# Minibinder replacements against a 3-hydroxyacyl-[acyl-carrier-protein] dehydratase

The target was 3-hydroxyacyl-[acyl-carrier-protein] dehydratase from Bacteroidota, or possibly one domain of it.

Target sequence: MELLNNFYKIINLYETESDKLLALVKIDKFHPIFKGHFPNHPVTPGVCTMQIIKELSEKWAGESLILKTARNVKFMAIINPELNEDVEFELQLEPVNDNEFSVKSTVSIENNPALKFSGIFQKV

Starting binder: SKEEVSPEELLLIVKNAAPKDEEFAELQQKLADKIEKEPEKFSQEIRKKISKLLEFYAIGIFKKKPKEEIEKITEETKKELEKILN

Here is the predicted structure of the unmutated complex.
């Protein structure tokens, strides 16, 4: 299954002084995945949000990554792209060793958290 | 985890699950509707069971496990959701 073929665009991407990555992402509300999830009430699947976190981490690292460990995933609100196309991703990135780093991420809509993720990514 | 899963949190977990096929999406919608309308029918134990089931399913999809393994996880998830809805 292709999770993110033409699913989103990165509008802005900034790396801050504290190894924090800030991204403004626009989700394509017309993407076919929303037809079945749910009719007339689109909900961005949590795995799609997590895949965006992974792809942003890959841009920061400059290489492909795989998820080694998902430590925590907390769903706090629904991301409905018909109501809020613009989604803010905040990632805190810390090396664990030469081949691994931890990511803590908060995904927000209009400054309200919708998902929090923490995990370990491994370089491929 | 020993954390409680509230009916509100459960609803978010159910709605965030990616539908693998039409049958899965239908079960997901029925489950969400029932939680929203009759939250008292979902005990703490059942809410934890559904939460764990859907989190395991989501991790499997996210890690892009082999097709056969994903199909097995999907069918097991559907079966367990059907039991809960009956």
């Amino acid at each position: 299954m292709e999770l993110l073929n033409n699913f989103y665009k990165i509008i802005n991407l900034y790396e801050t002084e504290s190894d924090k990555l800030l991204a403004l992402v626009k989700i394509d509300k017309f993407h076919p995945i929303f037809k079945g999830h749910f009719p007339n009430h689109p909900v961005t699947p949590g795995v799609c949000t997590m895949q965006i976190i992974k792809e942003l981490s890959e841009k920061w690292a400059g290489e492909s990554l795989i998820l080694k460990t998902a430590r925590n995933v907390k769903f706090m609100a629904i991301i409905n792209p018909e109501l809020n196309e613009d989604v803010e991703f905040e990632l805190q990135l810390e090396p664990v060793n030469d081949n691994e780093f931890s990511v803590k991420s908060t995904v927000s809509i209009e400054n309200n958290p919708a998902l929090k993720f923490s995990g370990i990514f491994q370089k491929v | 985890s020993k954390e409680e899963v509230s009916p509100e949190e459960l609803l978010l977990i159910v709605k965030n699950a990616a539908p693998k096929d039409e049958e899965f999406a239908e079960l997901q919608q029925k489950l969400a509707d029932k939680i929203e309308k009759e939250p008292e029918k979902f005990s703490q134990e059942i809410r934890k069971k559904i939460s764990k089931l859907l989190e395991f399913y989501a991790i499997g999809i996210f890690k892009k496990k082999p097709k056969e393994e994903i199909e097995k996880i999907t069918e097991e998830t559907k079966k367990e959701l059907e039991k809960i809805l009956n």

Structures were computed rather than measured, and every binding outcome was predicted from a model of the interface.

## 1. L12N, K15A and A25L

With L12N, K15A and A25L in the binder, predicted binding was much weaker than for the starting design, which remained the baseline. On the binder's first helix, L12 had rested against target F75, M76, A77 and I78, while K15 lay along target F38 and I78. Binder A25 had only grazed target G36. The mutant could not be placed reliably. Loss of nonpolar packing was a plausible cause, but no single replacement could be blamed.

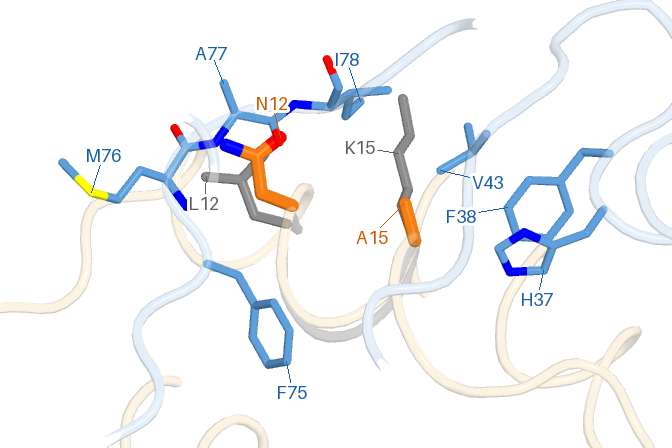
Binder L12N and K15A near target F38, F75 and I78, with old side chains gray, new ones orange and target residues blue. These views use one predicted model apiece and draw its polar contacts as dashes; a bond that most other predictions lack is treated as absent in the text.

## 2. K34I

K34I, on the binder's second helix, left predicted binding essentially unchanged. Neither lysine nor isoleucine kept a steady contact with the target, which probably explained why the lost charge mattered little. Binder F62 picked up a contact with target F117, but the baseline stayed the same.

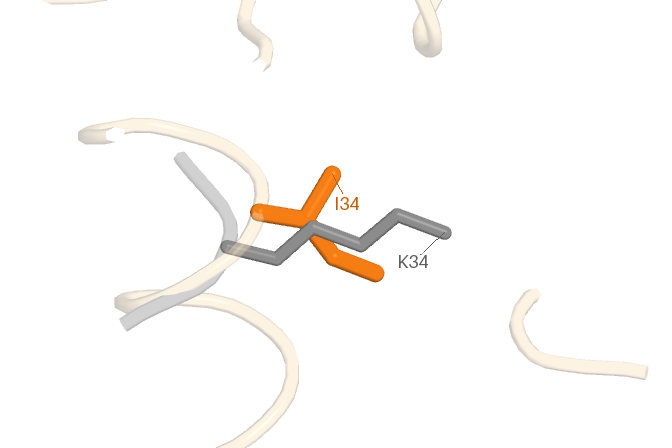
Binder K34I, with no target residue near enough to draw.

## 3. N16H

The binder replacement N16H was computed to be unfavorable and was dropped. At the end of the first helix, N16 had formed a backbone-to-backbone hydrogen bond with target G46 and nestled against target G46 and F75. The mutant had no dependable pose, but the bulkier histidine ring may have fitted poorly so close to the target's main chain.

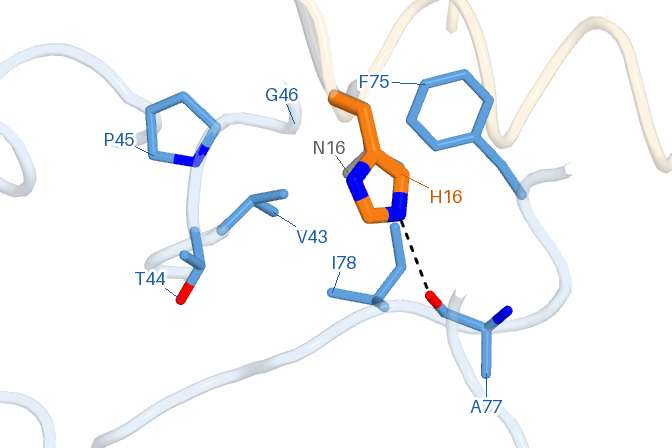
Binder N16H beside target P45, G46, F75 and A77.

## 4. K15M

Predicted binding held level with K15M in the binder, and the baseline was retained. Methionine kept lysine's packing against target F38 and I78 and added target V43, although the backbone hydrogen bond to target H37 disappeared. Among other shifts, binder I59 reached target V73 and binder P19 left target H37. A long side chain seemed sufficient here without a positive charge.

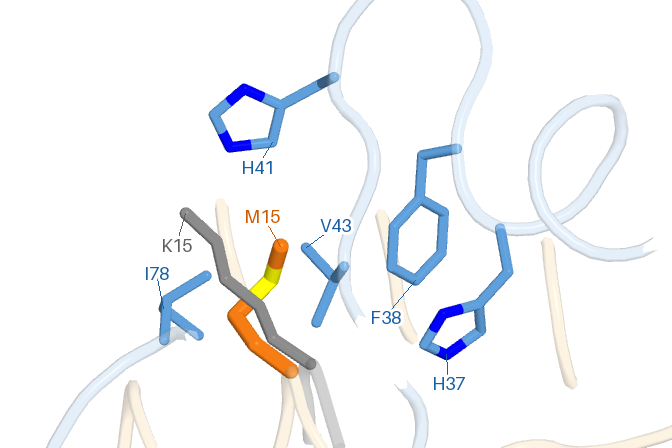
Binder K15M among target H37, F38, V43 and I78.

## 5. L12K, Q29A and A58Q

Together, binder replacements L12K, Q29A and A58Q were expected to hurt greatly, and none was kept. L12K put a charge where leucine had covered the nonpolar target stretch from F75 to I78. Q29A shortened a side chain that had touched target F38, and A58Q enlarged one that had skimmed target V47. Without a reliable model of the complex, their effects could not be separated.

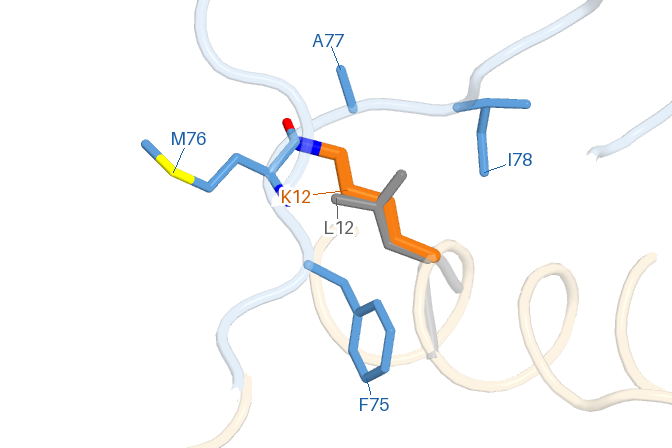
Binder L12K facing target F75, M76, A77 and I78.

## 6. L12Y, A17L and F62S

The binder mutant carrying L12Y, A17L and F62S had far weaker predicted binding and was set aside. F62, on the third helix, had spread across target M50, Q51, K54 and L67, a surface serine was probably too small to cover. The other replacements added bulk next to target F75 and H37. Any of these could have contributed, and the mutant's placement was uncertain.

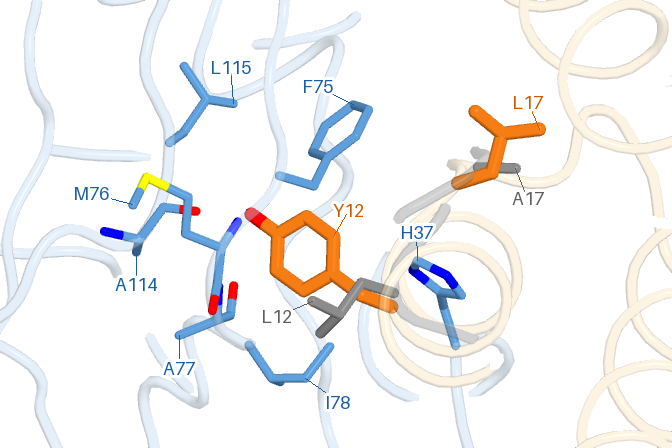
Binder L12Y and A17L near target H37, F75 and I78, with the mutant laid onto the earlier design's pose.

## 7. Q28A

Q28A in the binder weakened predicted binding, so glutamine stayed. From the second helix, Q28 had leaned against target F38. Glutamine can lay its methylene groups and flat amide against an aromatic ring, and alanine presumably lacked the reach, though no trustworthy pose was available to confirm this.

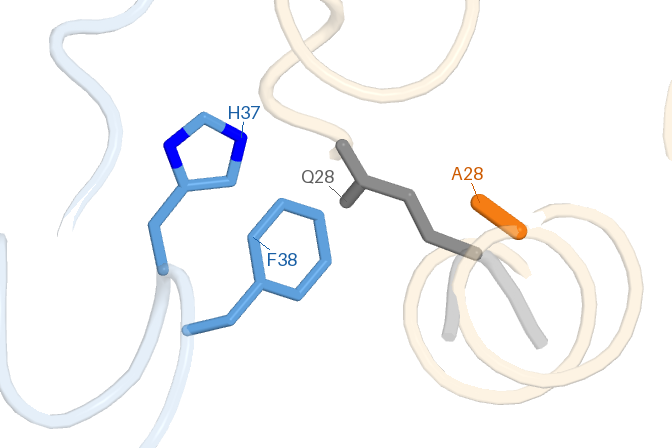
Binder Q28A next to target H37 and F38.

## 8. L12I

The binder replacement L12I was computed to be favorable, and this mutant became the baseline. Isoleucine still met target F75, M76 and A77 but no longer reached target I78. On the third helix, binder I59 gained target V73 and binder F62 gained target F117, while binder A18 lost target P45. Branching closer to the backbone may have seated the binder better while preserving nonpolar chemistry. Both added contacts had also appeared with K15M, so they were unlikely to be the whole explanation.

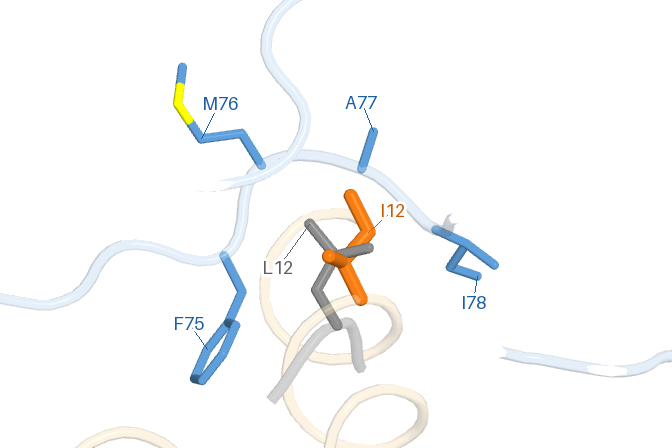
Binder L12I against target F75, M76, A77 and I78.

## 9. K64I

With K64I in the loop after the binder's third helix, predicted binding was stronger, and the replacement joined L12I in the baseline. Lysine had only brushed target M1 and Q51, and isoleucine made no lasting contact. Elsewhere, binder N16 exchanged its packing against target G46 for a hydrogen bond to the backbone of target A77. The local contacts did not explain the gain.

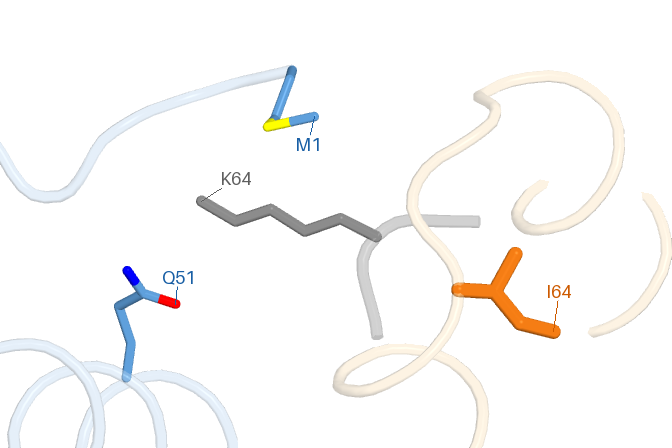
Binder K64I with target M1 and Q51.

## 10. N16L, Q29L and K63V

Combining N16L, Q29L and K63V in the binder was computed to be strongly unfavorable, and the baseline stood. Binder L16 kept the main-chain hydrogen bond to target G46 and the contact with target F75, but lost the bond to target A77. Binder L29 still touched target F38, whereas binder V63 scarcely reached target L67, which lysine had lain against. The missing hydrogen bond and the shorter reach were both possible causes.

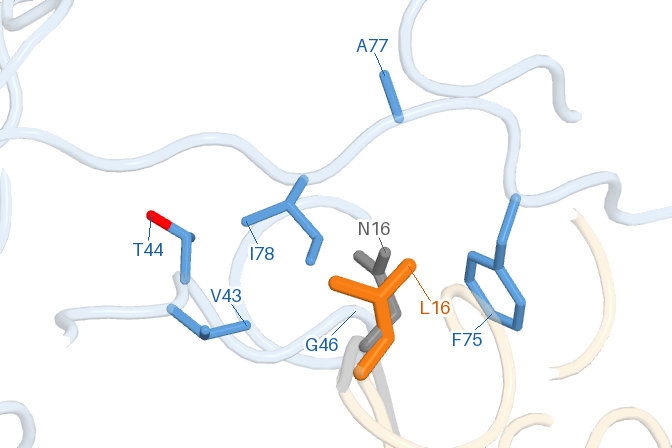
Binder N16L near target G46, F75 and A77.

## 11. I12H, A18L and I59S

Predicted binding fell sharply with binder replacements I12H, A18L and I59S, which were discarded. Two nonpolar contacts were given more polar side chains: binder I12 had sat on target F75, M76 and A77, and binder I59 on target A70 and V73. A18L added bulk near target H37, P45 and V47. Poorer hydrophobic packing was a reasonable guess, but the mutant's position remained unresolved.

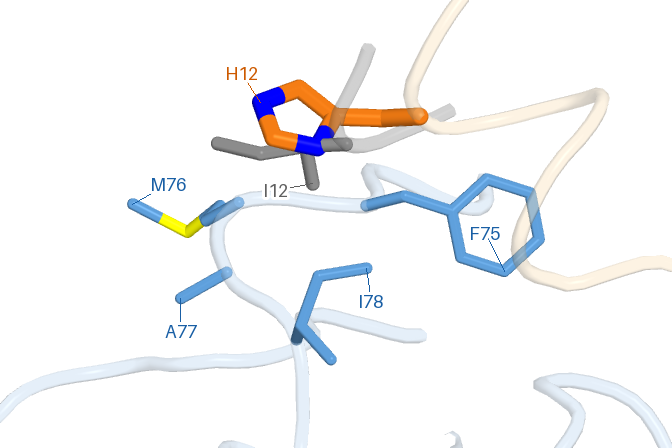
Binder I12H opposite target F75, M76, A77 and I78.

## 12. K34I

On the baseline containing L12I and K64I, the binder replacement K34I was computed to be neutral and was not retained. Once again, neither side chain engaged the target. Binder N16 returned to packing against target G46 and lost its bond to target A77, while binder Q29 slipped away from target F38, with no evident net effect.

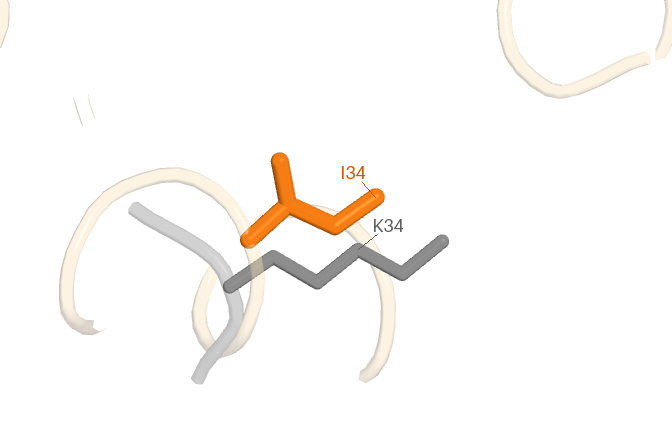
Binder K34I, too far from the target for any of its residues to be shown.

## 13. K20L, K34I and A58S

As a set, binder replacements K20L, K34I and A58S were expected to help greatly, and all three entered the baseline. Binder positions 20 and 34 had no stable target contact before or after, and serine at 58 lay against target F75 as alanine had. Binder N16 and A18 regained packing with target G46 and P45, respectively, while binder I59 lost target A70.

Because K34I alone had been neutral, the gain probably involved K20L, A58S or an interplay among the three. The modest contact changes did not account for its size.

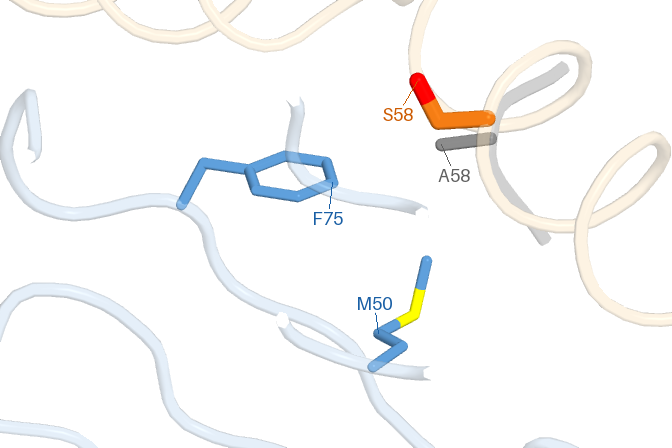
Binder A58S beside target M50 and F75.

## 14. I61E

I61E, on the binder's third helix, made predicted binding much weaker and was rejected. Isoleucine had covered target V47, whereas glutamate found no steady partner. The binder shifted, bringing its A18 and S58 to target V47, while its I13 and E55 left target F75 and its A18 left target P45. A carboxylate is costly to bury against valine, which may have driven the rearrangement.

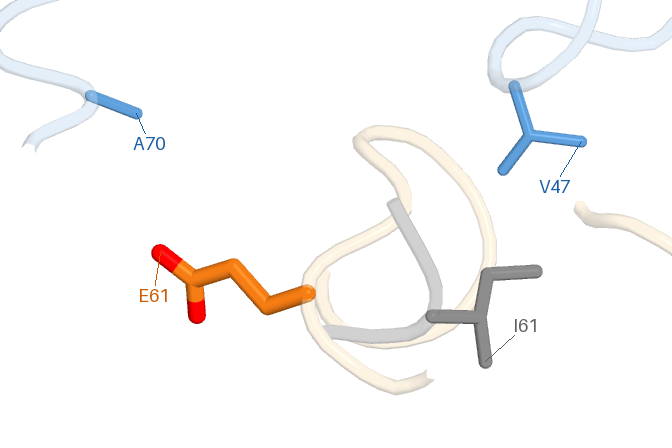
Binder I61E with target V47 and A70.

## 15. K15E

Reversing a binder charge with K15E made no appreciable difference to predicted binding, and the baseline kept lysine. Glutamate reproduced the packing against target F38, V43 and I78, the backbone hydrogen bond to target H37 and the hydrogen bond to target H41. Histidine can donate or accept a hydrogen bond, so it could plausibly partner either residue. Together with K15M, this suggested that reach mattered more than charge.

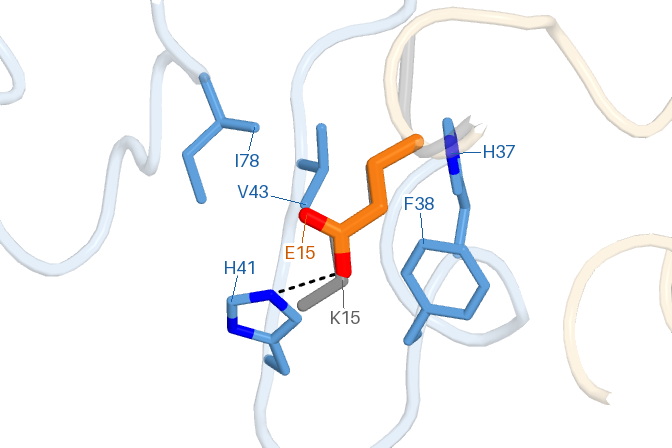
Binder K15E among target H37, F38, H41, V43 and I78.

## 16. I12L

Restoring the binder's original leucine with I12L was computed to be highly unfavorable, so isoleucine remained. Leucine touched target I78 again, in addition to target F75, M76 and A77, and binder I59 regained target A70. However, binder E55 and S58 both came away from target F75. Isoleucine had now been preferred in two backgrounds, suggesting that side-chain shape counted for more than touching an extra residue.

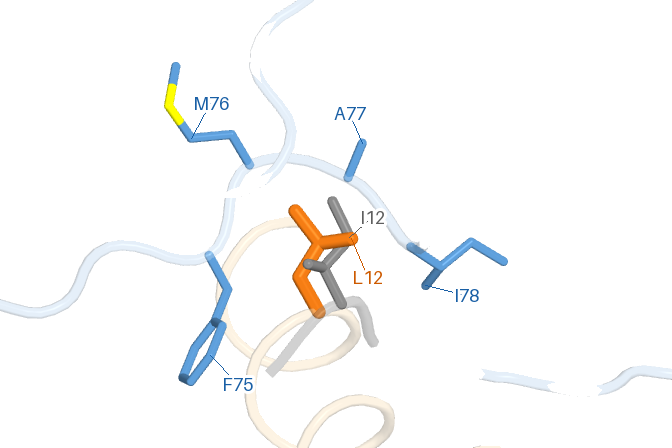
Binder I12L over target F75, M76, A77 and I78.

## 17. I12S, K15W and I59V

For the binder mutant with I12S, K15W and I59V, predicted binding was far weaker, leaving the baseline unchanged. Binder S12 kept isoleucine's neighbors and added hydrogen bonds to the backbone of target M76 and A77. Binder W15 packed against target H41 instead of hydrogen bonding to it, and binder V59 touched target A70 as well as V73. Binder K63 lost its bond to the backbone of target K68. The new polar contacts may not have repaid the loss of hydrophobic bulk, although no replacement was isolated.

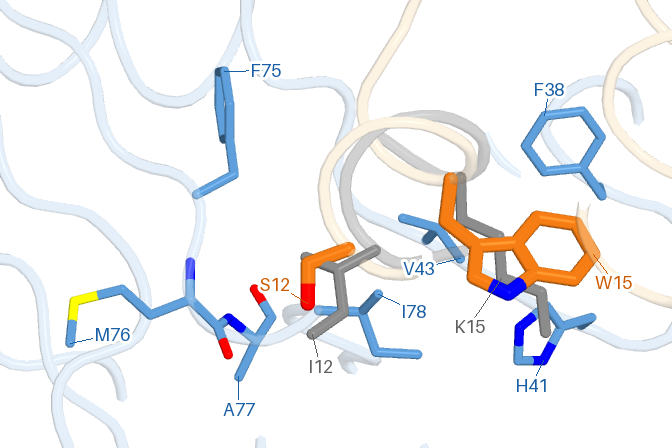
Binder K15W and I12S near target F38, H41, F75, M76 and A77.

## 18. N16L

On its own, N16L in the binder was expected to hurt, and it was not adopted. Leucine preserved the backbone-to-backbone bond with target G46 and the contact with target F75. It lost asparagine's additional hydrogen bond and packing with target G46, and binder I13 left target F75. With N16H also unfavorable, the site appeared to prefer a compact amide able to bond to the target's main chain.

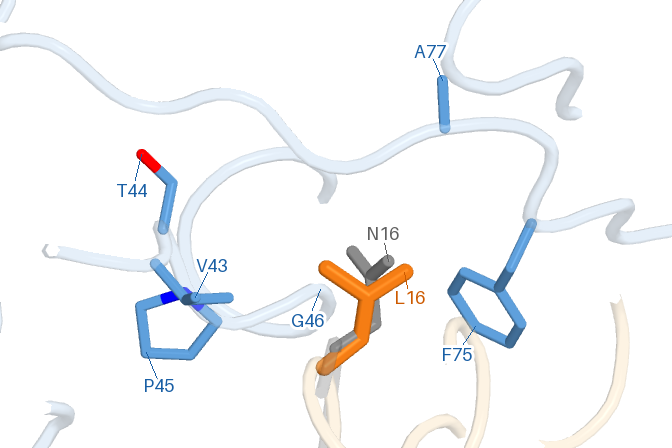
Binder N16L alongside target P45, G46, F75 and A77.

## 19. K65Y

K65Y, in the loop after the binder's third helix, weakened predicted binding substantially and was left out. Lysine had been close to the like charge of target K54, and tyrosine removed that pairing without forming a steady contact. Binder I13 and E55 lost target F75, and binder A18 moved from target P45 to V47. The local contacts did not explain the loss, which may have reflected these more distant changes.

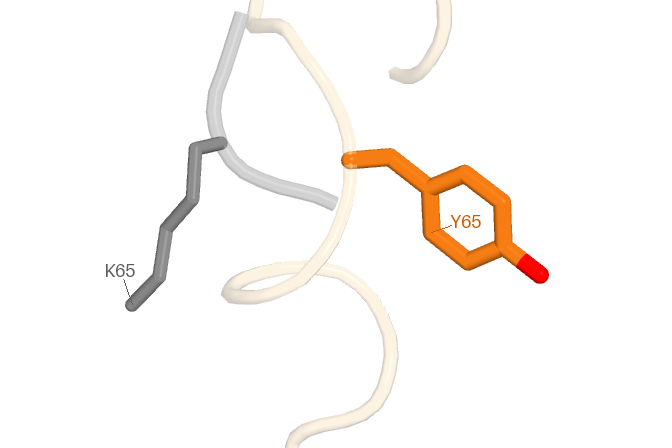
Binder K65Y, with the old binder laid onto the new pose and no target residue close enough to draw.

## Final design and what the predictions favored

The best design was mutant 13, which differed from the start by L12I, K20L, K34I, A58S and K64I. Its predicted binding was far stronger than the starting design's, and its interface was modeled with confidence.

Final binder: SKEEVSPEELLIIVKNAAPLDEEFAELQQKLADIIEKEPEKFSQEIRKKISKLLEFYSIGIFKIKPKEEIEKITEETKKELEKILN

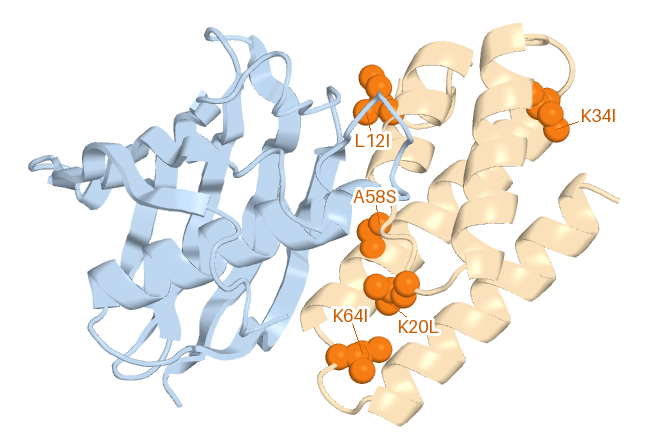
The whole final complex, with the target pale blue, the binder pale orange and side chains that differ from the start as orange spheres.

The predictions favored close packing around target F75, supplied by binder I12, I13, N16, E55 and S58. Binder position 12 did best with isoleucine, even over leucine, and position 16 with asparagine bonded to target G46. Around target F38, binder position 15 accepted a long, flexible side chain of either charge or none, while binder Q28 was preferred to alanine.

On the binder's third helix, the predictions favored nonpolar I61 against target V47. The best design also kept aromatic F62 across target M50, L67 and their neighbors, I59 on target V73, and K63 reaching the backbone of target K68, although these three were only replaced in combinations. K64I and the set of K20L, K34I and A58S were computed to help for reasons the contacts left unclear.

The binder replacements to avoid, by these predictions, were leucine at 12, histidine or leucine at 16, alanine at 28, glutamate at 61 and tyrosine at 65, even though the last removed an apparent repulsion. Polar, charged or aromatic residues at binder position 12 also looked risky, since every combination containing one was computed to be strongly unfavorable.